# Binding the strand edge of a heavy-metal-associated domain

An arginine stands on an exposed strand of the target, offering a binder both a long charged side chain and a backbone to pair with. The target is a heavy-metal-associated domain-containing protein from Pseudonocardia, and the binder is a 70-residue minibinder. Every structure and every effect on binding here is a computed estimate, plausible but never measured.

Target sequence: MRTMESRPAFGIVRTELAVVGMNCTSCARHVETALVTLGDVTADVDIVSATAAVTHPATLPVADLVAAIEDAGYVVVGEGAGALGAALPEAG

Starting binder: KNNKAKNGKYKYIVVYLYFVENGEEEERAVLLGAPKPNTDEYLDYVVDRAYRIYKEKYPGLYYVEAEFIR

Folding the sequences together gives this model.
């Protein structure tokens, strides 16, 4: 059954995503459900910090995590403006 | 083709951090917003900066990789 694999199965990734629009406990549950439905995913969604901490196999792209959250009606943002992205000037 | 780069089509950059902590290999991903043109040169810059920043936080950091995603 493992004739088509792009990455070793041993890779487990921990991805942290900032999620906007979660303002109640049921919102966190909706996000968790959307993520878990992808298969082989565990998610810990924290409304207070507005984050989803996702543990998933490396074969599941981060883009799929983002799409699942957005499809559920929430917004994923890149790491905050004062983090790595804001400190990286444009080349050239 | 680099002009079909649809470089403006990617909204995010995923940075992958590979490090050893407490004797175990760890893989972590961090999501950034992707700026205007989505160029490979910018990804190289992101990797270099991410390595320097995260090496302080994770002394066992041994590899960093980045890619654009939609």
């Amino acid at each position: 059954m493992r004739t088509m694999e792009s990455r070793p199965a041993f890779g487990i990734v921990r991805t942290e995503l900032a999620v906007v629009g979660m303002n109640c406990t049921s919102c966190a549950r909706h996000v968790e459900t959307a993520l878990v439905t992808l298969g082989d995913v565990t998610a810990d969604v924290d409304i207070v910090s507005a984050t989803a901490a996702v543990t998933h196999p490396a074969t599941l792209p981060v883009a799929d995590l983002v799409a699942a959250i957005e499809d559920a009606g929430y917004v994923v943002v890149g790491e905050g403006a004062g983090a790595l992205g804001a400190a990286l000037p444009e080349a050239g | 083709k680099n002009n079909k780069a649809k470089n403006g089509k990617y909204k995010y950059i995923v940075v992958y951090l590979y490090f050893v902590e407490n004797g175990e290999e760890e893989e972590r991903a961090v999501l950034l917003g992707a700026p205007k043109p989505n160029t490979d040169e910018y990804l190289d810059y992101v990797v270099d900066r991410a390595y320097r920043i995260y090496k302080e936080k994770y002394p066992g950091l041994y590899y960093v990789e980045a890619e654009f995603i939609r």

That arginine is target R14. The binder's second strand runs alongside it, the first and third strands reach target V62, and the helix meets target L84 and L88. Each design makes substitutions in the reference, the best binder so far, and is compared with it.

## The paired strand and the helix

What happens with A29->S and R49->V?

Prediction: computed binding holds about level, and the reference stays. S29 keeps alanine's backbone hydrogen bond to target R14 and adds a hydrogen bond to target T15. In the helix, V49 still touches target L88 but lacks arginine's bond to the backbone of target A87. The effects may cancel, or both may be small.

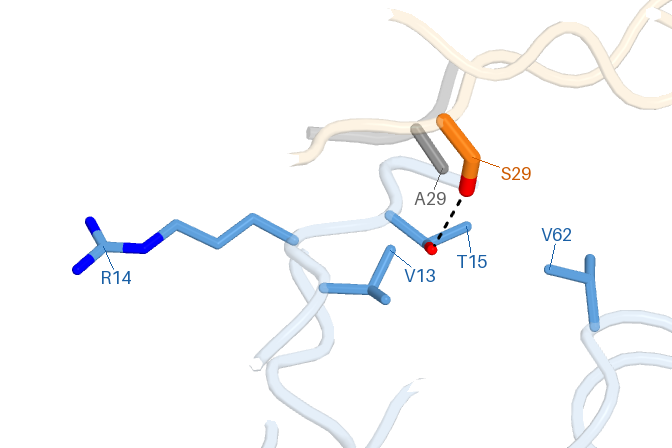
A29->S near target R14 and T15, with the old side chain gray, the new one orange and target residues blue, as in all the close-ups. These views use one predicted model apiece and draw its polar contacts as dashes; a bond that most other predictions lack is treated as absent in the text.

How does the binder respond to R28->L with I69->K?

Prediction: computed binding goes down sharply, and the model cannot place the binder reliably. Binder R28 sits near the like charge of target R14, so leucine might seem a relief. Binder I69, however, rests against target V62 and A63, a nonpolar patch ill suited to lysine. That is a plausible cause, though the pair is not separated.

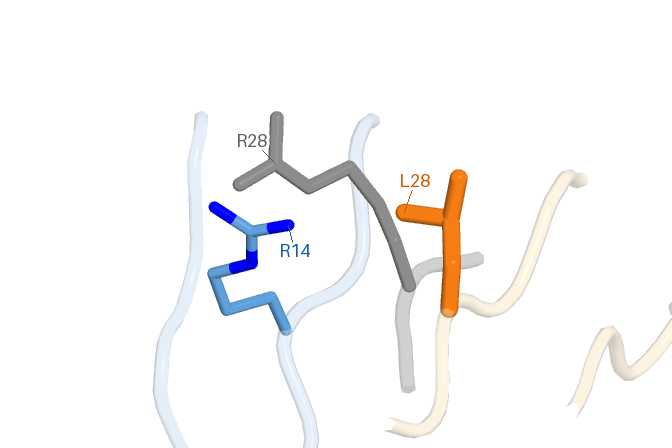
R28->L beside target R14.

What does Y45->I do in the helix?

Prediction: it makes no real computed difference and is not kept. Tyrosine leans on target L88, while isoleucine only grazes it. Elsewhere, binder E26 gains a salt bridge to target R14 and binder Y42 meets target P89. The ring at 45 appears dispensable.

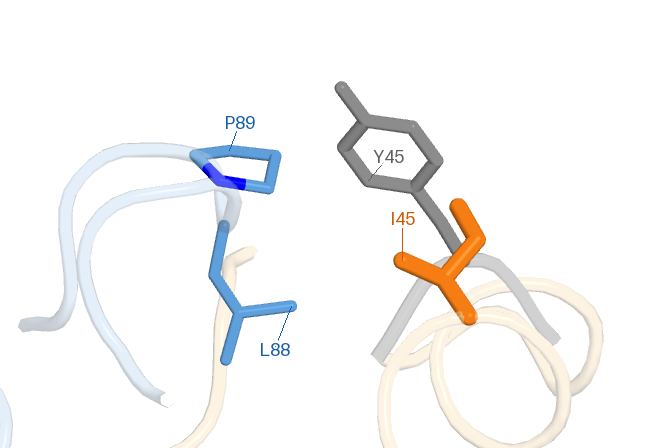
Y45->I near target L88 and P89.

## The target's N-terminal loop

What comes of E27->I on the paired strand?

Prediction: computed binding goes up, and this design becomes the reference. Glutamate forms a salt bridge with target R7. Isoleucine gives that up, keeps the backbone bond to target R14 and the contact with target V13, and reaches target P8. Binder Y16 and Y18 now meet that proline too. A small hydrophobic cluster seems to be worth more here than the ion pair, and isoleucine's branched shape also suits a strand.

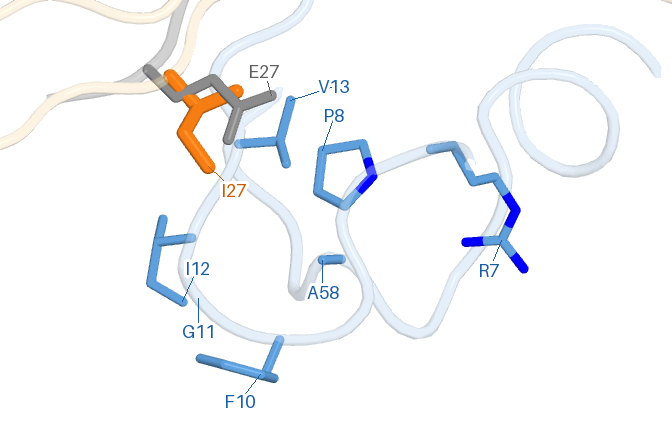
E27->I among target R7, P8 and V13.

Does E67->D matter on the third strand?

Prediction: computed binding is essentially unchanged, so E67 remains. Glutamate lies along target R7, whereas the shorter aspartate hydrogen-bonds to target S6. Along with some minor shifts elsewhere, this looks like an even trade between neighboring loop residues.

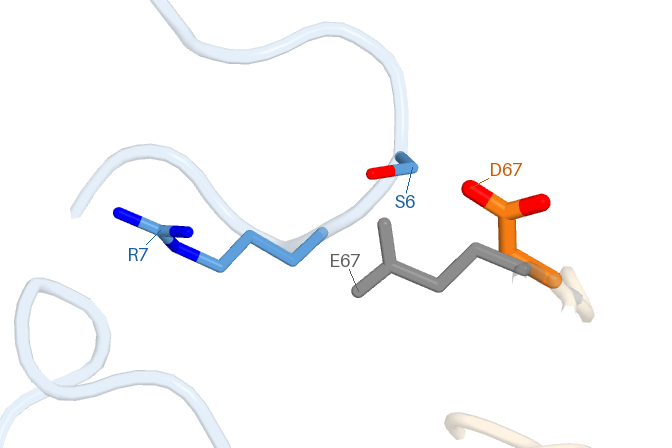
E67->D beside target S6 and R7.

What about I27->Q, R28->I and I53->F together?

Prediction: the combination is computed to be unfavorable and is dropped. I28 lies against target R14 without the charge repulsion, and F53 touches target A83 as well as L84. Q27 contacts target F10 in place of P8, binder Y16 loses target R7 and P8, and binder A29 loses a backbone bond to target E16. A polar residue at 27 may loosen the proline cluster, but the other substitutions could share the blame.

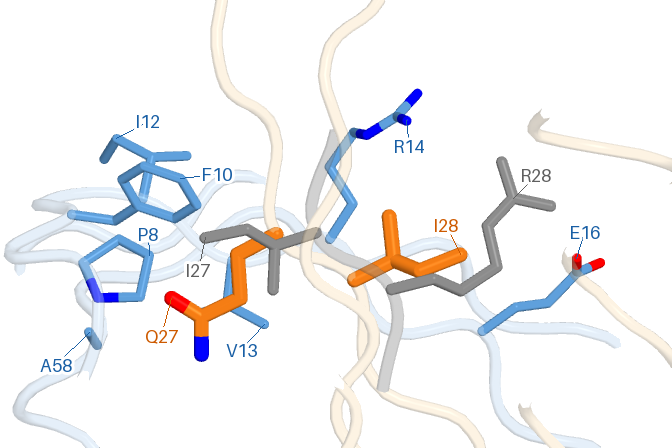
I27->Q and R28->I near target P8, F10, V13 and R14.

## The flanks of the binder's sheet

Where do Y12->D and Y54->H lead?

Prediction: computed binding goes down, and neither is kept. Binder Y12 touches target V66 and G78 and hydrogen-bonds to target E70 and the V76 backbone. Aspartate hardly reaches this surface and brings a negative charge toward an acidic neighbor. H54 meets target L88 where tyrosine met L84. The binder also shifts, taking Y16 and I27 off target P8, so the cost may extend beyond either position.

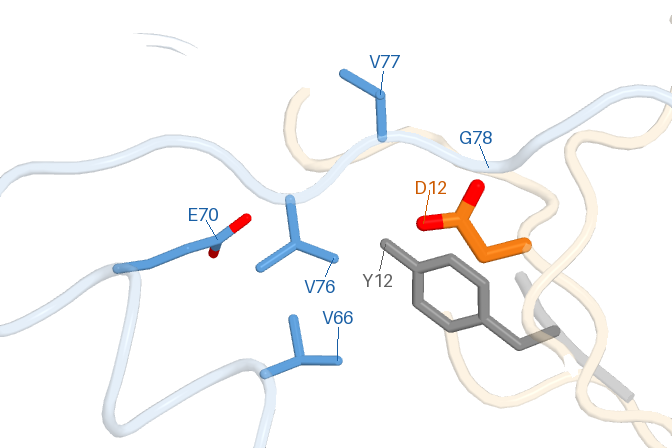
Y12->D near target V66, E70, V76 and G78.

What is the effect of Y18->W, G33->W and I69->W?

Prediction: the trio is computed to be strongly unfavorable, with no dependable binding geometry. In the reference, binder Y18 touches target P8, G33 skims target G78 and E79, and I69 covers target V62 and A63. Tryptophan may be too bulky at any of these, especially in place of glycine, but no single culprit can be named.

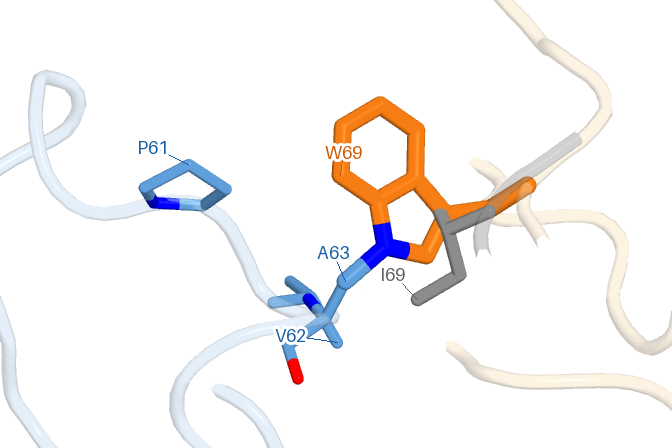
I69->W beside target P61, V62 and A63.

## Between the target's two tails

How do L32->F, D44->Y and Y45->A fare?

Prediction: computed binding goes up, and all three pass into the reference. F32 keeps leucine's contacts with target E79 and L84, using a broader side chain. Y44 reaches target M4, whereas aspartate had no steady partner. A45 only brushes target L88, as tyrosine does by this stage. Elsewhere, binder V46 meets target L84 as Y54 leaves it, and binder E65 engages target S6 and R7. Added nonpolar coverage may explain the gain, though no substitution can claim it alone.

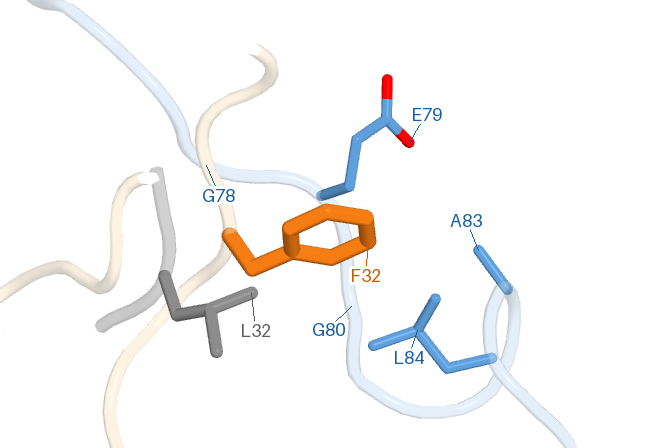
L32->F near target E79, A83 and L84.

## The first strand and target E70

What follows from K11->R with E26->R?

Prediction: the pair is computed to be favorable, making this the new reference. Both lysine and arginine at 11 form a salt bridge with target E70. Binder E26 makes only marginal contact with target R14, and R26 has no steady partner. The contacts offer little explanation.

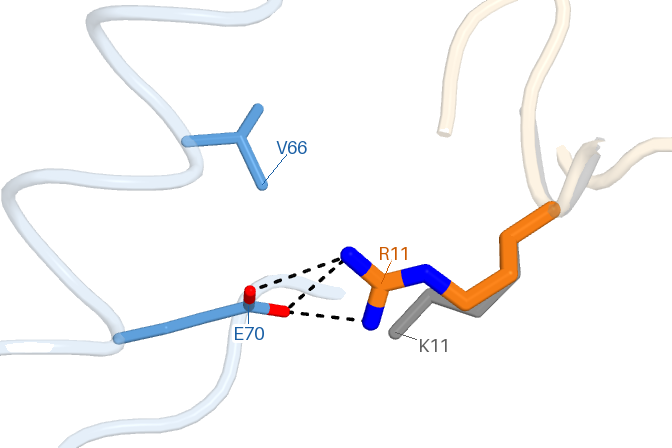
K11->R near target V66 and E70.

And R11->K alone, with R26 left in place?

Prediction: computed binding goes down, so R11 stays. The salt bridge to target E70 survives, and binder Y12 even gains contacts with target V66 and E70. However, binder Y16 loses target P8 and binder E65 loses its bond to target S6. This isolates a preference for arginine at 11, perhaps because its broad guanidinium group holds the carboxylate in a geometry that suits the rest of the interface.

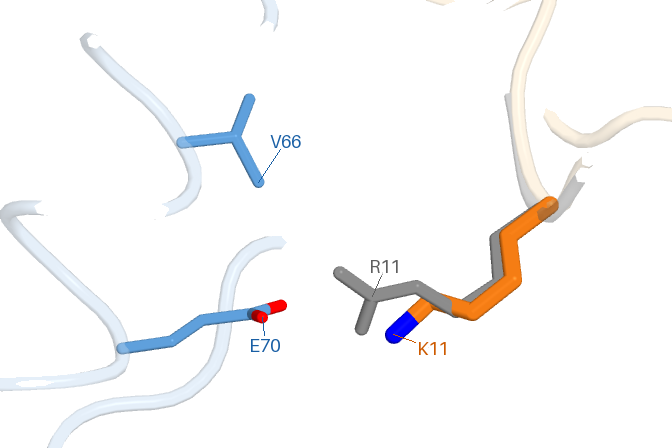
R11->K near target V66 and E70.

What does removing a hydroxyl with Y12->F do?

Prediction: computed binding stays about the same, and Y12 is retained. Phenylalanine lacks the hydrogen bond to the backbone of target V76, but still covers target V76 and G78 and adds V77. The ring seems to matter more than the hydroxyl.

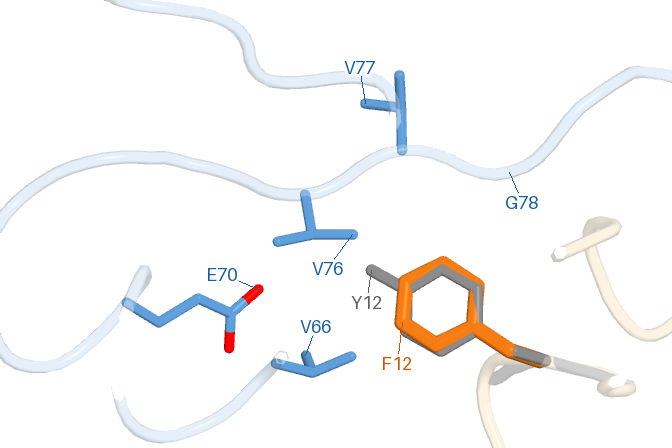
Y12->F beside target V76, V77 and G78.

## The middle of the sheet and the adjoining loop

How does Y18->F play out alongside P35->A?

Prediction: computed binding goes down steeply, and both are discarded. Binder Y18 rests on target P8, while F18 merely grazes target R7. Binder Y16 and I27 lose the proline as well. A35 gives up only faint contacts with the target's C-terminus. Either the tyrosine hydroxyl or the stiffness of binder P35 may help organize the interface, and this design cannot tell which.

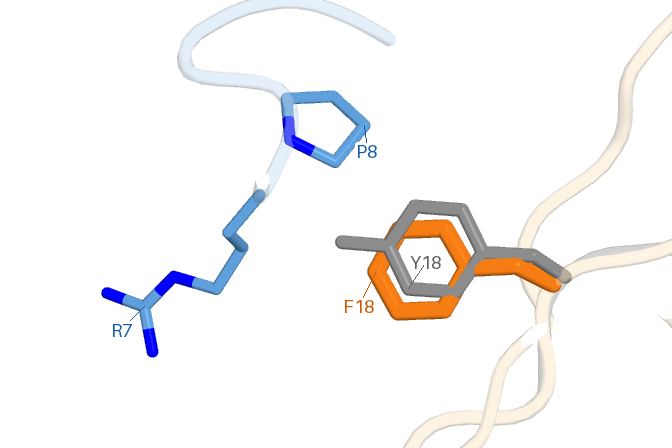
Y18->F near target R7 and P8.

What results from F32->Y and A34->P?

Prediction: a large computed loss of binding leaves the reference in place. Y32 touches target E79 and L84 just as phenylalanine does, and P34 loses only a glancing contact with target A91. Yet the binder moves: its Y63 meets target M4 and R7, while its Y16 and I27 leave target P8. Proline may strain the backbone just past the paired strand, or the added hydroxyl may fit poorly.

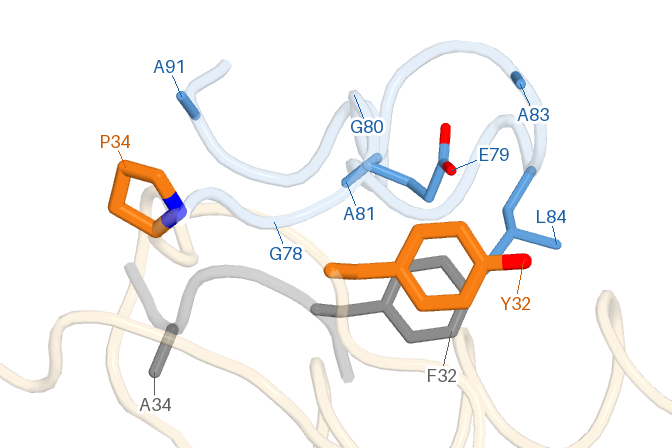
F32->Y and A34->P near target E79, L84 and A91.

What happens when A29->M, L31->F and R49->K are combined?

Prediction: the set is computed to be highly unfavorable, and no trustworthy complex emerges. Binder A29 and L31 face target T15 and L17 while making backbone bonds to target R14 and E79, respectively. Enlarging both could pry the strands apart. K49 alters the contact with target L88, but the earlier tolerance of valine there makes it a weaker suspect.

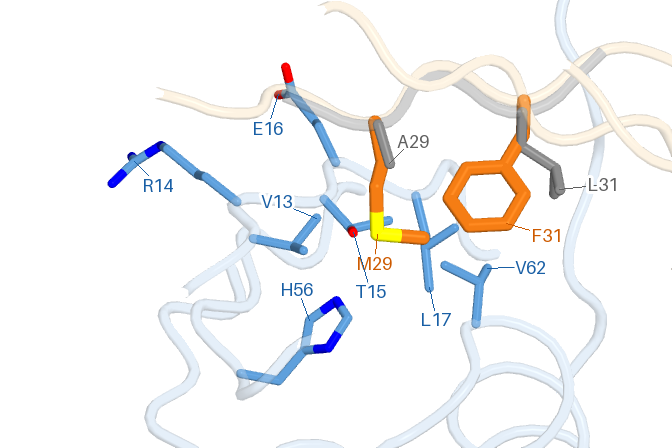
L31->F and A29->M near target R14, T15 and L17, with the variant laid onto the reference's pose.

What if L31->F comes with Y12->L instead?

Prediction: computed binding goes down, and this pair is also set aside. F31 keeps the backbone bond to target E79 and spreads across target T15, L17, V62 and V66. L12 touches target V66 and V77 but loses tyrosine's bond to the V76 backbone. Meanwhile, binder Y16, Y18 and I27 all part from target P8. The extra contacts at 31 may come at the expense of the wider fit, though the missing ring at 12 could also contribute.

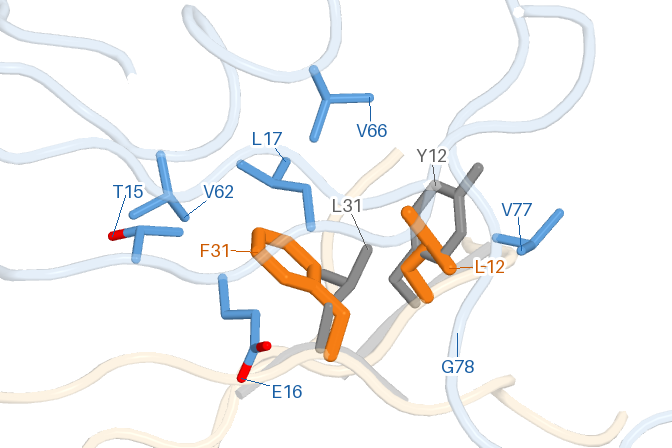
L31->F and Y12->L among target T15, L17, V62, V66 and V77.

## The surface of the helix

Does D48->E make a difference?

Prediction: computed binding scarcely moves, and D48 stays. Neither acid has a steady target partner, so a slightly longer side chain with the same charge presumably has little to act on.

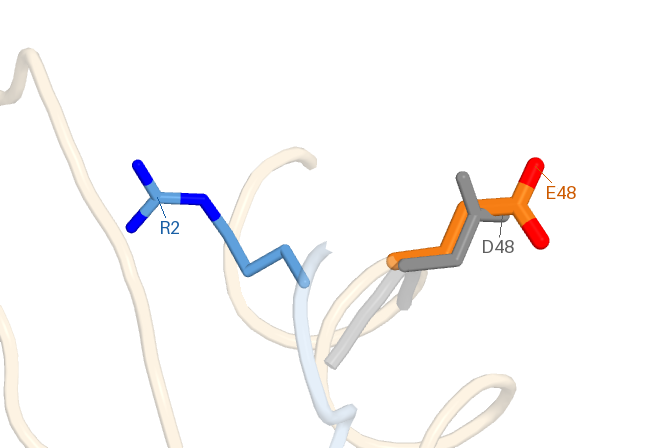
D48->E with target R2.

## What this target wants

The best design carries K11->R, E26->R, E27->I, L32->F, D44->Y and Y45->A. Its computed binding is far above that of the start, and its interface is predicted with confidence.

Final binder: KNNKAKNGKYRYIVVYLYFVENGEERIRAVLFGAPKPNTDEYLYAVVDRAYRIYKEKYPGLYYVEAEFIR

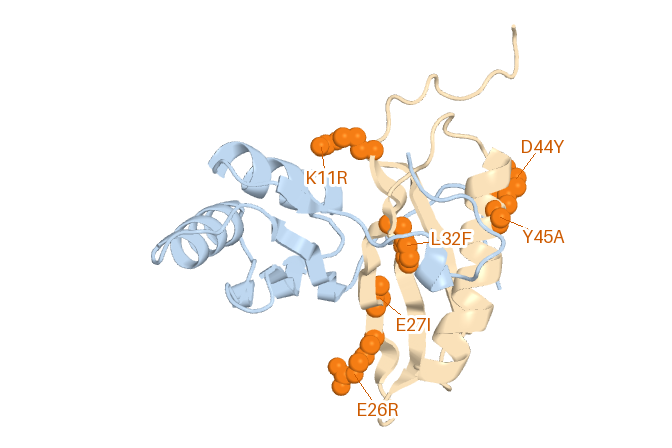
The final complex, with the target pale blue, the binder pale orange and the side chains that differ from the start as orange spheres.

The predictions favor a binder strand anchored by backbone bonds, from positions 27 and 29 to target R14 and from 31 and 33 to target E79. Modest side chains look safest along it: alanine or serine at 29, leucine at 31 and glycine at 33.

They also favor a hydrophobic cluster around target P8, made of binder I27, Y16 and Y18. Losing contact with this proline repeatedly accompanies weaker computed binding. On the other flank, arginine is preferred to lysine at 11, opposite target E70, and either tyrosine or phenylalanine serves at 12.

Nonpolar side chains complete the modelled interface: binder V14 and I69 at target V62, F32, V46 and I53 at target L84, and Y44 at target M4. Binder positions 45, 48 and 67 tolerate the changes tried.

The predictions argue against charge at 12 or 69, a polar residue at 27, extra bulk at 29, 31 or 33, and changes to Y18 or the loop at 34 and 35. Most of these warnings come from combined substitutions, so they are less certain than the preferences for I27 and R11.